Our target is an HTH cro/C1-type domain-containing protein. Its site is a largely helical, hydrophobic surface with charged residues along the edges, and facing it was a three-helix minibinder of 63 residues.

Here is the target: MDLGSTIKKRRKLKGFTQGEFAPICGITQTYLSQIETNQKEPNLSILKTIAEKLSVPLPILFFQSITEDDVQPAKKEFFNAISPSVKQIIDEIFTV

And here is the starting binder: SGAEARFVAESRAELQRLQAAKRRGDDLAEDQRQATRVIAGLADVLVPDPETRQRVRDAVRNQ

A model of the two together, with the target as the first chain:
């Protein structure tokens, strides 16, 4: 899973810099940078807070983080064909 | 399999219906919960890794 890229993308959609978003989540900007580059994985409590401040349910954050490498080999082509449209629909349903 | 392909197509269609409801100005918490359930089901079909599936399931339960 690529949780860091998903958090970064949704933070930017909300219009926050890292310097703005980190205090909102109660973490340092350095720690947020490490999360967004997948250098550190935050505990569940911090993830719930991040998801809350991004206005998205945590399961949705996890699903959007699923990559081709997480998918069965037999289903990769199918995943690649539907994933962009499903992720776009999710972005719209869970906007701001 | 054909059953899995049908499930995925029906799931995408349900998400499209919920998207259309959002576009009409509907913003019901039940629609968002339904979308979350559909997404959890898609993860179960697409992802073979039990740990990744369980993380999605646990996140749904802890909403």
């Amino acid at each position: 899973m690529d949780l860091g890229s998903t958090i970064k993308k949704r933070r930017k959609l909300k219009g926050f810099t890292q310097g703005e978003f980190a205090p909102i989540c109660g973490i340092t900007q350095t720690y947020l940078s490490q999360i967004e580059t997948n250098q550190k994985e935050p505990n569940l409590s911090i993830l719930k807070t991040i998801a809350e401040k991004l206005s998205v349910p945590l399961p949705i954050l996890f699903f959007q983080s699923i990559t081709e490498d997480d998918v069965q080999p037999a289903k990769k082509e199918f995943f690649n064909a539907i994933s962009p449209s499903v992720k776009q629909i999710i972005d719209e349903i869970f906007t701001v | 399999s054909g059953a899995e392909a049908r499930f995925v197509a029906e799931s995408r269609a349900e998400l499209q219906r919920l998207q259309a409801a959002k576009r009409r100005g509907d913003d019901l918490a039940e629609d968002q919960r339904q979308a979350t359930r559909v997404i959890a089901g898609l993860a179960d079909v697409l992802v073979p890794d039990p740990e990744t599936r369980q993380r999605v399931r646990d996140a749904v339960r802890n909403q």

Every structure and every judgment about binding here came from prediction, and none was measured. Each variant was compared with the parent sequence, the best design up to that point, and its mutations were kept only if it became the new parent.

We begin with V45F, which was predicted to boost binding greatly. On the binder's second helix, valine had offered only a backbone hydrogen bond to target K75. Phenylalanine kept that bond and laid its ring against target K75 and F78, plausibly covering nonpolar surface that valine was too short to reach. This became the parent sequence.

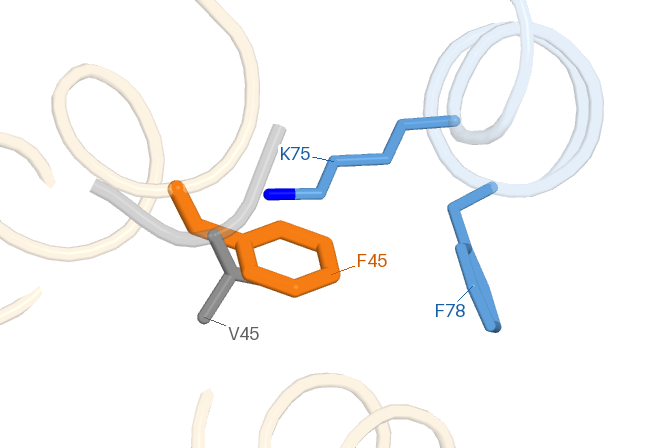
V45F beside target K75 and F78, with the old side chain gray, the new one orange and target residues blue. In every panel, a dashed line is a polar contact in that particular model; the text follows the consensus of the predictions, so the two can differ.

I39W+L46A+Q63R ranked far worse. In the parent, binder I39 nestled among target I60, F63 and I90, while binder L46 met target V71 and F79. The variant could not be placed reliably, so crowding by tryptophan and lost packing from alanine remained guesses.

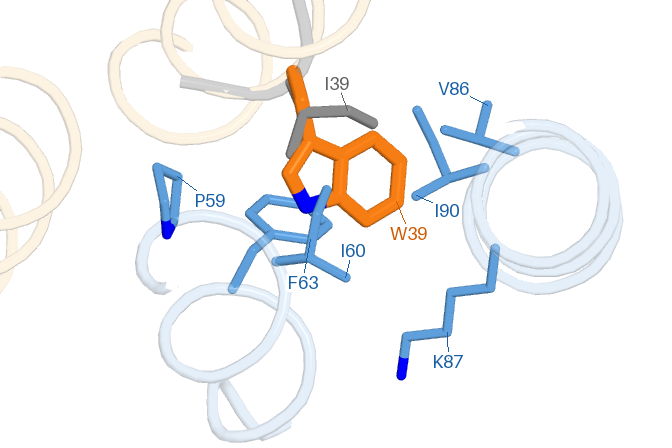
I39W among target P59, I60, F63 and I90.

For R12L+T52I, the predicted effect was positive, and both mutations were carried forward. On the first helix, arginine had rested on target I82, whereas leucine only grazed target S85, V86 and I89. Binder position 52 touched target M1 before and after. Less polar side chains may have suited these surroundings, though the contacts explained little.

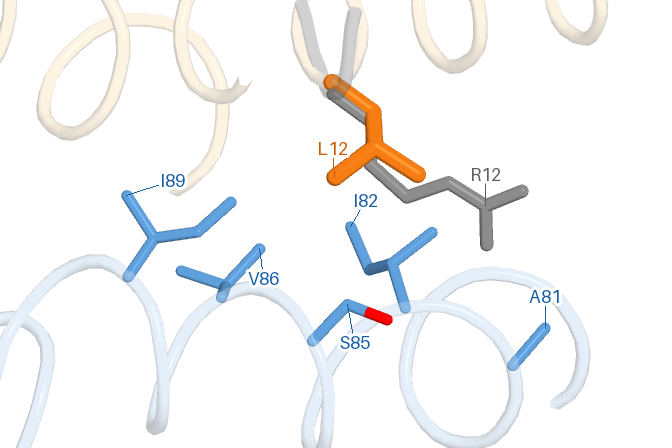
R12L near target I82, S85, V86 and I89.

E4D+K22H+A35V was a better predicted binder and became the parent sequence. Binder D4 stayed on target F78, and histidine packed against target I93 where lysine had hydrogen-bonded to its backbone. Valine brought more nonpolar bulk to alanine's partners, target I93 and F94. A snugger fit there was plausible, but no mutation was tested alone.

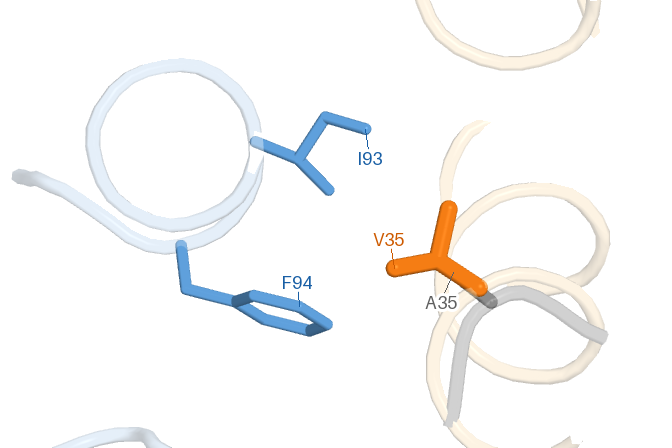
A35V against target I93 and F94.

The reversal F45V was predicted to impair binding. The backbone hydrogen bond to target K75 survived, but the ring's packing against target K75 and F78 went, and a new salt bridge from binder D4 to that lysine did not compensate. This again argued for the ring.

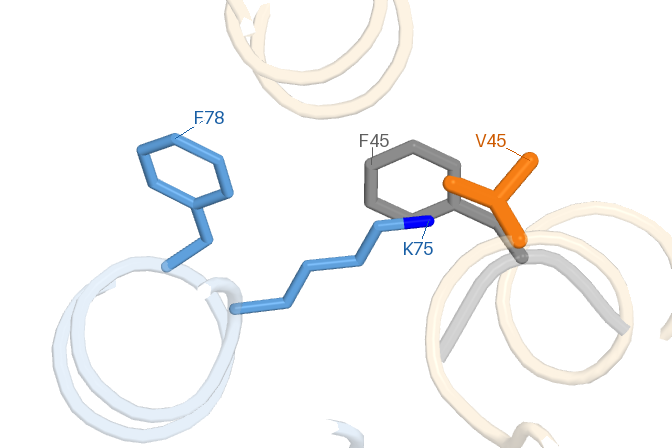
F45V beside target K75 and F78.

D4V+Q19R+V35Y was a much poorer predicted binder. Arginine lost glutamine's hydrogen bonds to target Q88 and E92, and tyrosine spread beyond target I93 and F94 to I89. Binder V4 added contact with target K75, while binder F45 left target F78. Both ends of the interface thus seemed disturbed.

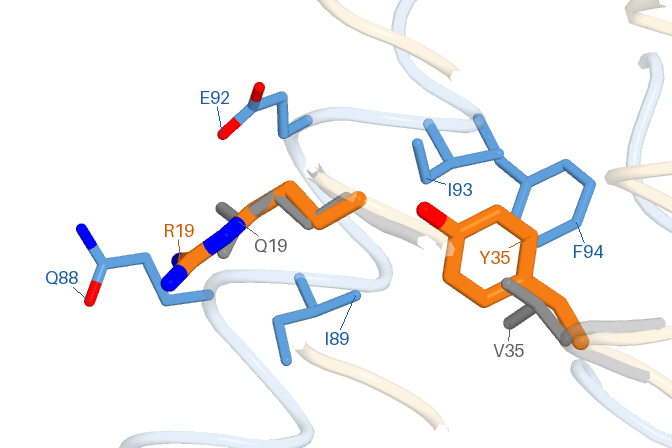
Q19R and V35Y with target Q88, I89, E92, I93 and F94.

With L15F+R55I+V56R, the predicted effect was negative. Binder positions 15 and 56 kept their partners, while isoleucine traded arginine's salt bridge with target E41 for packing on target L44. The cost may have come from a bulky ring against target V86 and I89, or from placing the charge of binder R56 against target F62.

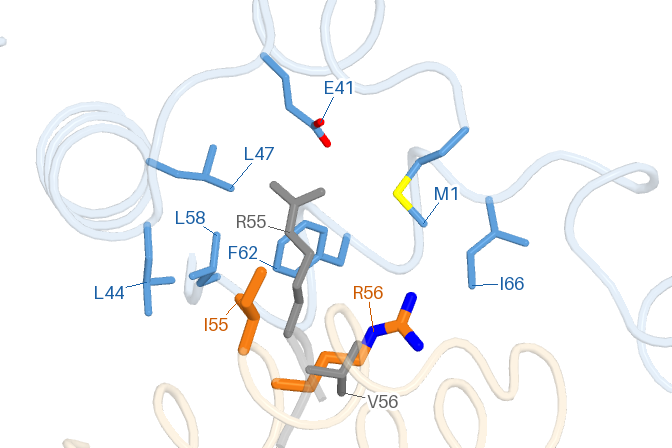
R55I and V56R near target E41, L44 and F62.

I39V+F45E+A59M was predicted to diminish binding. Binder positions 39 and 59 touched the same residues as before. Glutamate formed a salt bridge with target K75 but gave up the ring's packing there and on target F78, suggesting that charge pairing was a poor substitute for nonpolar cover.

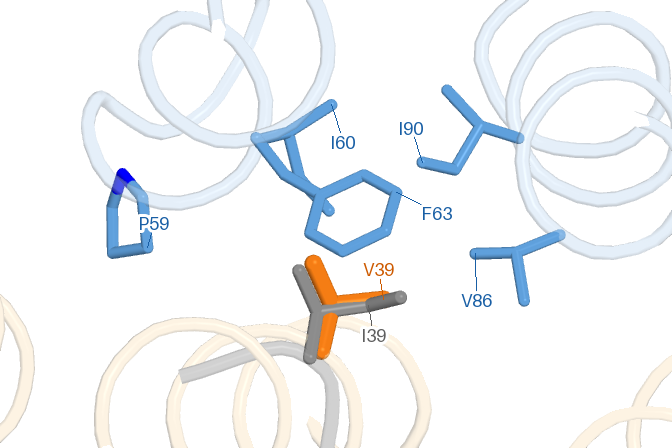
I39V among target I60, F63 and I90.

V8W+H22W+V35Y ranked much worse. Both tryptophans retained the earlier contacts, and tyrosine reached further, to target I60, I89 and I90, even hydrogen-bonding to the I90 backbone. Yet binder Q19 and Q32 lost their hydrogen bonds to target Q88 and I93, respectively. Perhaps the big rings displaced their neighbors; touching more of a target need not mean fitting it better.

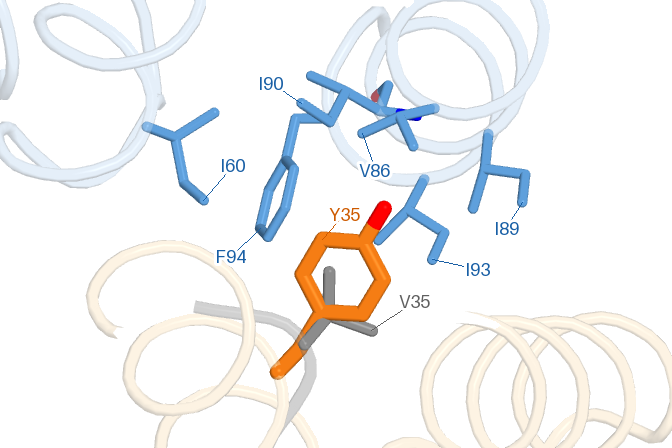
V35Y with target I60, I89, I90, I93 and F94.

The combination V35K+R55Y+N62E was predicted to impair binding. Lysine put a charge where valine had met the nonpolar target I93 and F94, a likely mismatch, and binder Q32 lost its hold on both. Tyrosine exchanged the salt bridge to target E41 for contact with target L44, while binder position 62 stayed peripheral.

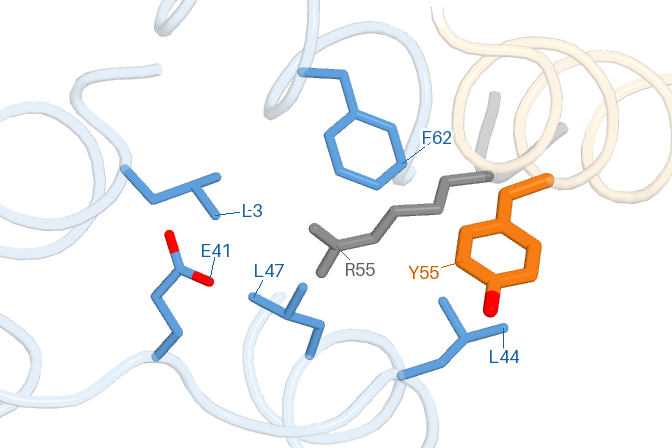
R55Y near target E41, L44 and F62.

Q16K+Q32I+F45R had a strongly negative predicted effect. Arginine replaced the ring's packing with a positive charge close to target K75, where repulsion would be expected. Isoleucine still touched target F94 but could not supply glutamine's hydrogen bond to the target I93 backbone. Binder position 16 hardly met the target either way.

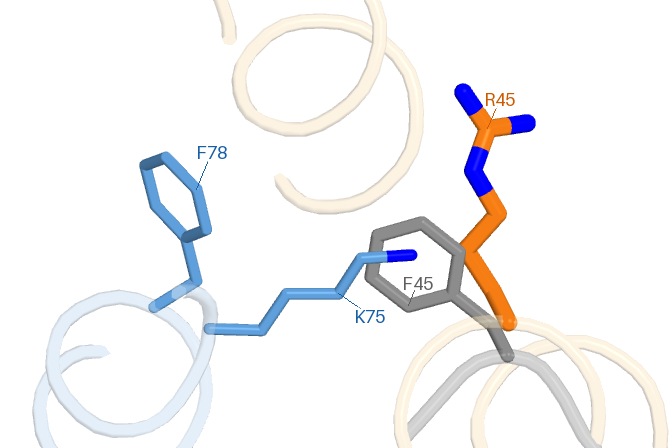
F45R beside target K75 and F78.

V56S on its own left predicted binding essentially unchanged, so the parent sequence stood. Serine lay against target F62 just as valine had, suggesting that this spot on the third helix could accept a small polar group.

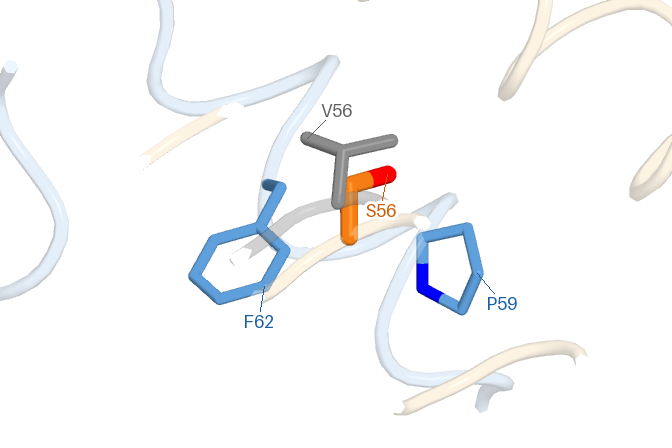
V56S near target P59 and F62.

L42M+F45V+Q63R was a far poorer predicted binder. Valine again surrendered the packing on target K75 and F78. In addition, methionine only skimmed target I82, where leucine had sat, and arginine let go of target P59. The drop exceeded that for F45V alone, so one or both companions probably added to the cost.

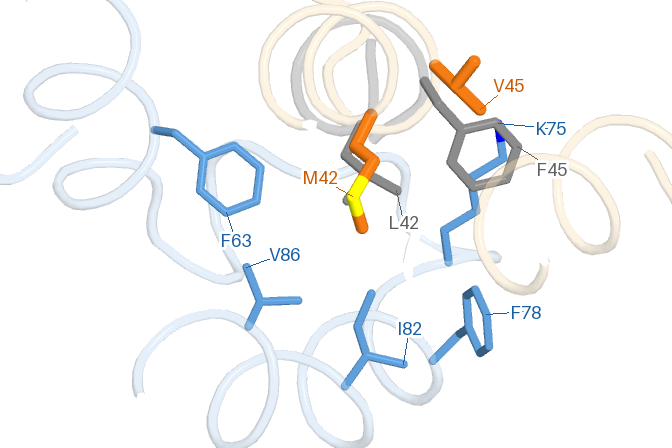
F45V and L42M with target F63, K75, F78, I82 and V86.

D4I+V35L+A59W ranked worse. Isoleucine gained contact with target K75, leucine extended to target I90, and tryptophan swapped target F62 for P57. Meanwhile binder F45 came off target F78, and binder V60 and Q63 came off target P59. The added bulk may have unsettled the existing fit.

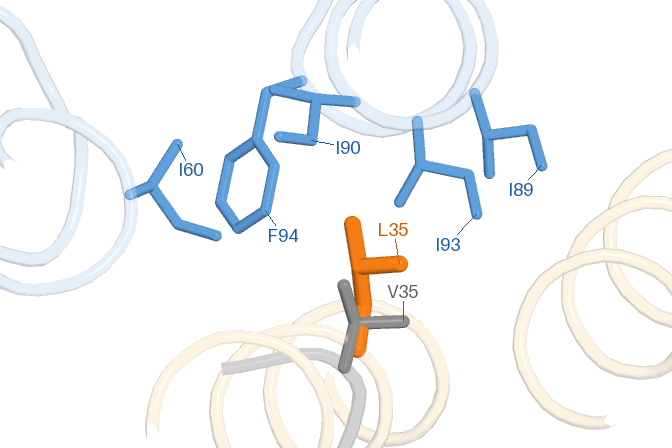
V35L against target I90, I93 and F94.

Q19K+R23H+V47F was predicted to diminish binding sharply. Lysine made a salt bridge to target E92, but glutamine's hydrogen bonds to target Q88 and E92 vanished, as did the salt bridge from binder R23. In the binder's loop, phenylalanine reached past target I66 to M1 and D70. Either the altered polar network or that larger loop residue could have been responsible.

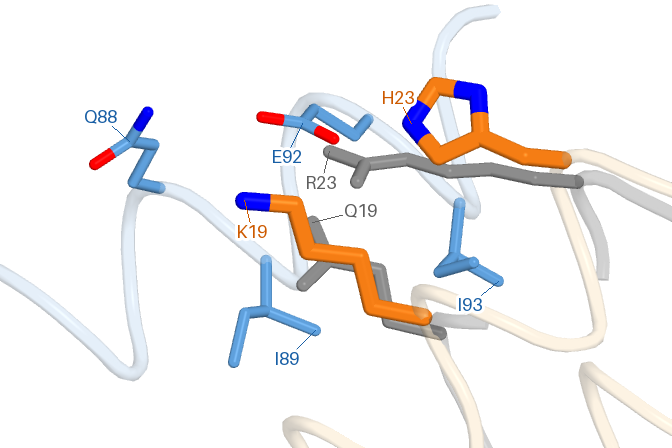
Q19K and R23H near target Q88, I89 and E92.

For V8L+Q19R+D31V, the predicted effect was about neutral, and the parent sequence stayed. Leucine kept target F78 but lost I82, arginine again dropped glutamine's hydrogen bonds, and valine made a fresh contact with target I93. Gains and losses may have cancelled. Evidently Q19R could be tolerated in some company.

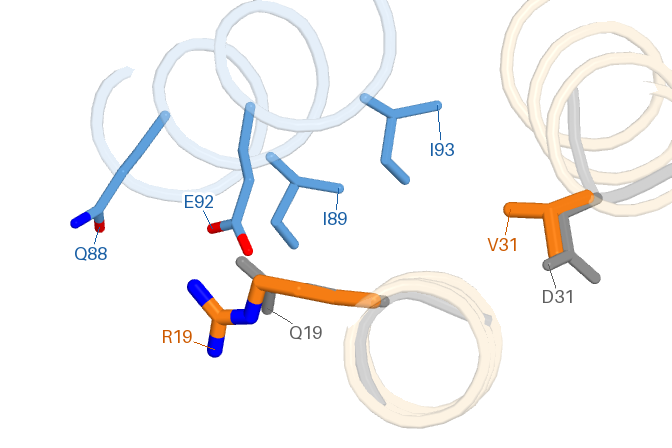
Q19R and D31V with target Q88, I89, E92 and I93.

I39V+V56A+V60I ranked level with the parent and was not kept. Binder V39 still reached target I60, F63 and I90, while binder A56 and I60 only brushed target F62 and P59, respectively. This tolerance hinted that I39V had not been the main burden in I39V+F45E+A59M.

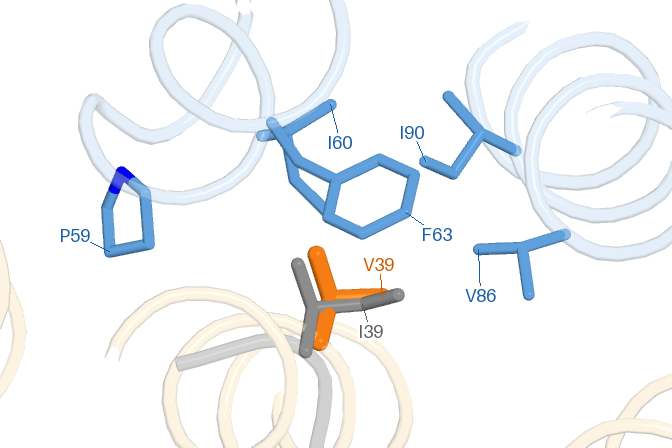
I39V with target P59, I60, F63 and I90.

L15D+Q19V+Q32N was predicted to impair binding severely. Binder L15 had covered target V86 and I89; now neither position 15 nor 19 held a stable contact, and the first helix also lost packing on target F78 and I82. Asparagine lacked the hydrogen bond to the target I93 backbone. Burying a carboxylate is costly, so aspartate may have driven that helix away.

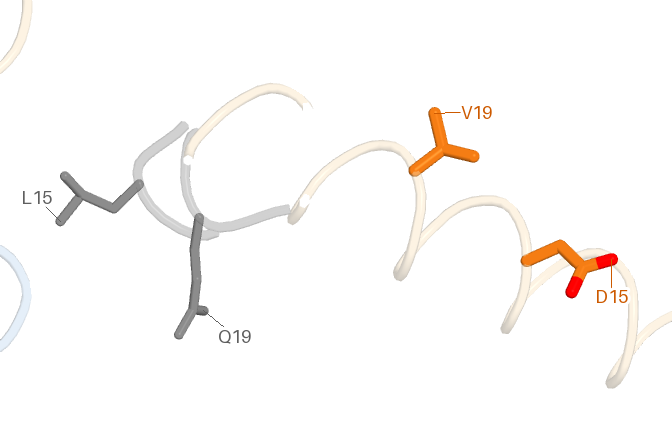
Q19V and L15D, with the old binder laid onto the new pose and no target residue close enough to draw.

A43L+R55A+V56S was predicted to improve binding, and all three mutations were kept. On the second helix, binder A43 had scarcely reached the target, whereas leucine settled against target P59, F62 and F63. Binder A55 lost the salt bridge to target E41 but touched target L44 and F62, and position 56 shifted from target F62 to P59. Since V56S alone had been neutral, one reading is that leucine filled a hydrophobic gap while its smaller neighbors made room.

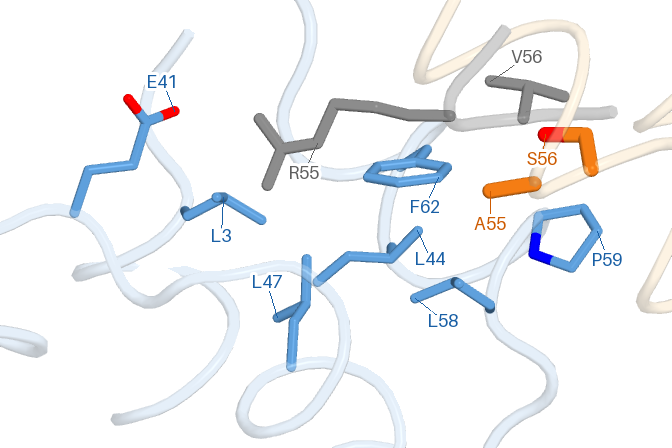
R55A and V56S near target E41, L44, P59 and F62.

That variant was the best of the series and ranked far better than the start, carrying E4D+R12L+K22H+A35V+A43L+V45F+T52I+R55A+V56S.

Here is its sequence: SGADARFVAESLAELQRLQAAHRRGDDLAEDQRQVTRVIAGLLDFLVPDPEIRQASRDAVRNQ

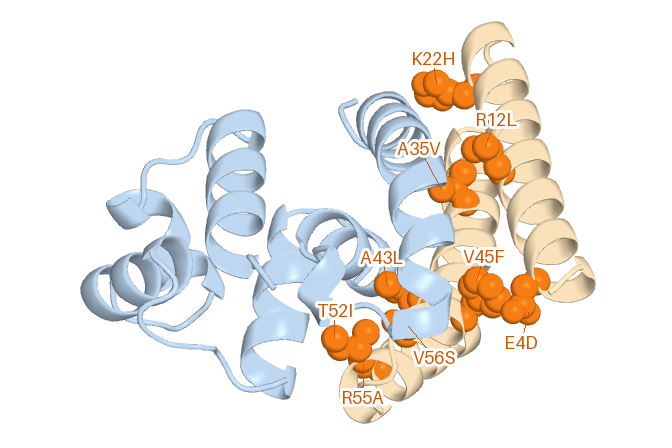
The final complex, with the target pale blue, the binder pale orange and side chains that differ from the start as orange spheres.

So what did this target want? The predictions favored a hydrophobic face along the binder's second helix. The clearest case was phenylalanine at 45, against target K75 and F78. Binder I39, L42 and L43 covered the patch around target F63, binder L46 met target V71 and F79, and a modest valine at 35 fitted target I93 and F94. On the first helix, nonpolar V8 and L15 covered the target's stretch from F78 to I89, while small residues at binder 55 and 56 were favored together with L43.

At the rim, the favored designs kept polar partners: binder Q19 and R23 for target E92, and binder Q32 for the target I93 backbone. The predictions disfavored valine or a charge at binder 45 and, judging only from combined mutations, a charge or larger side chain at 15 or 35. They gave no reason to trade a well-fitted nonpolar contact for an extra salt bridge.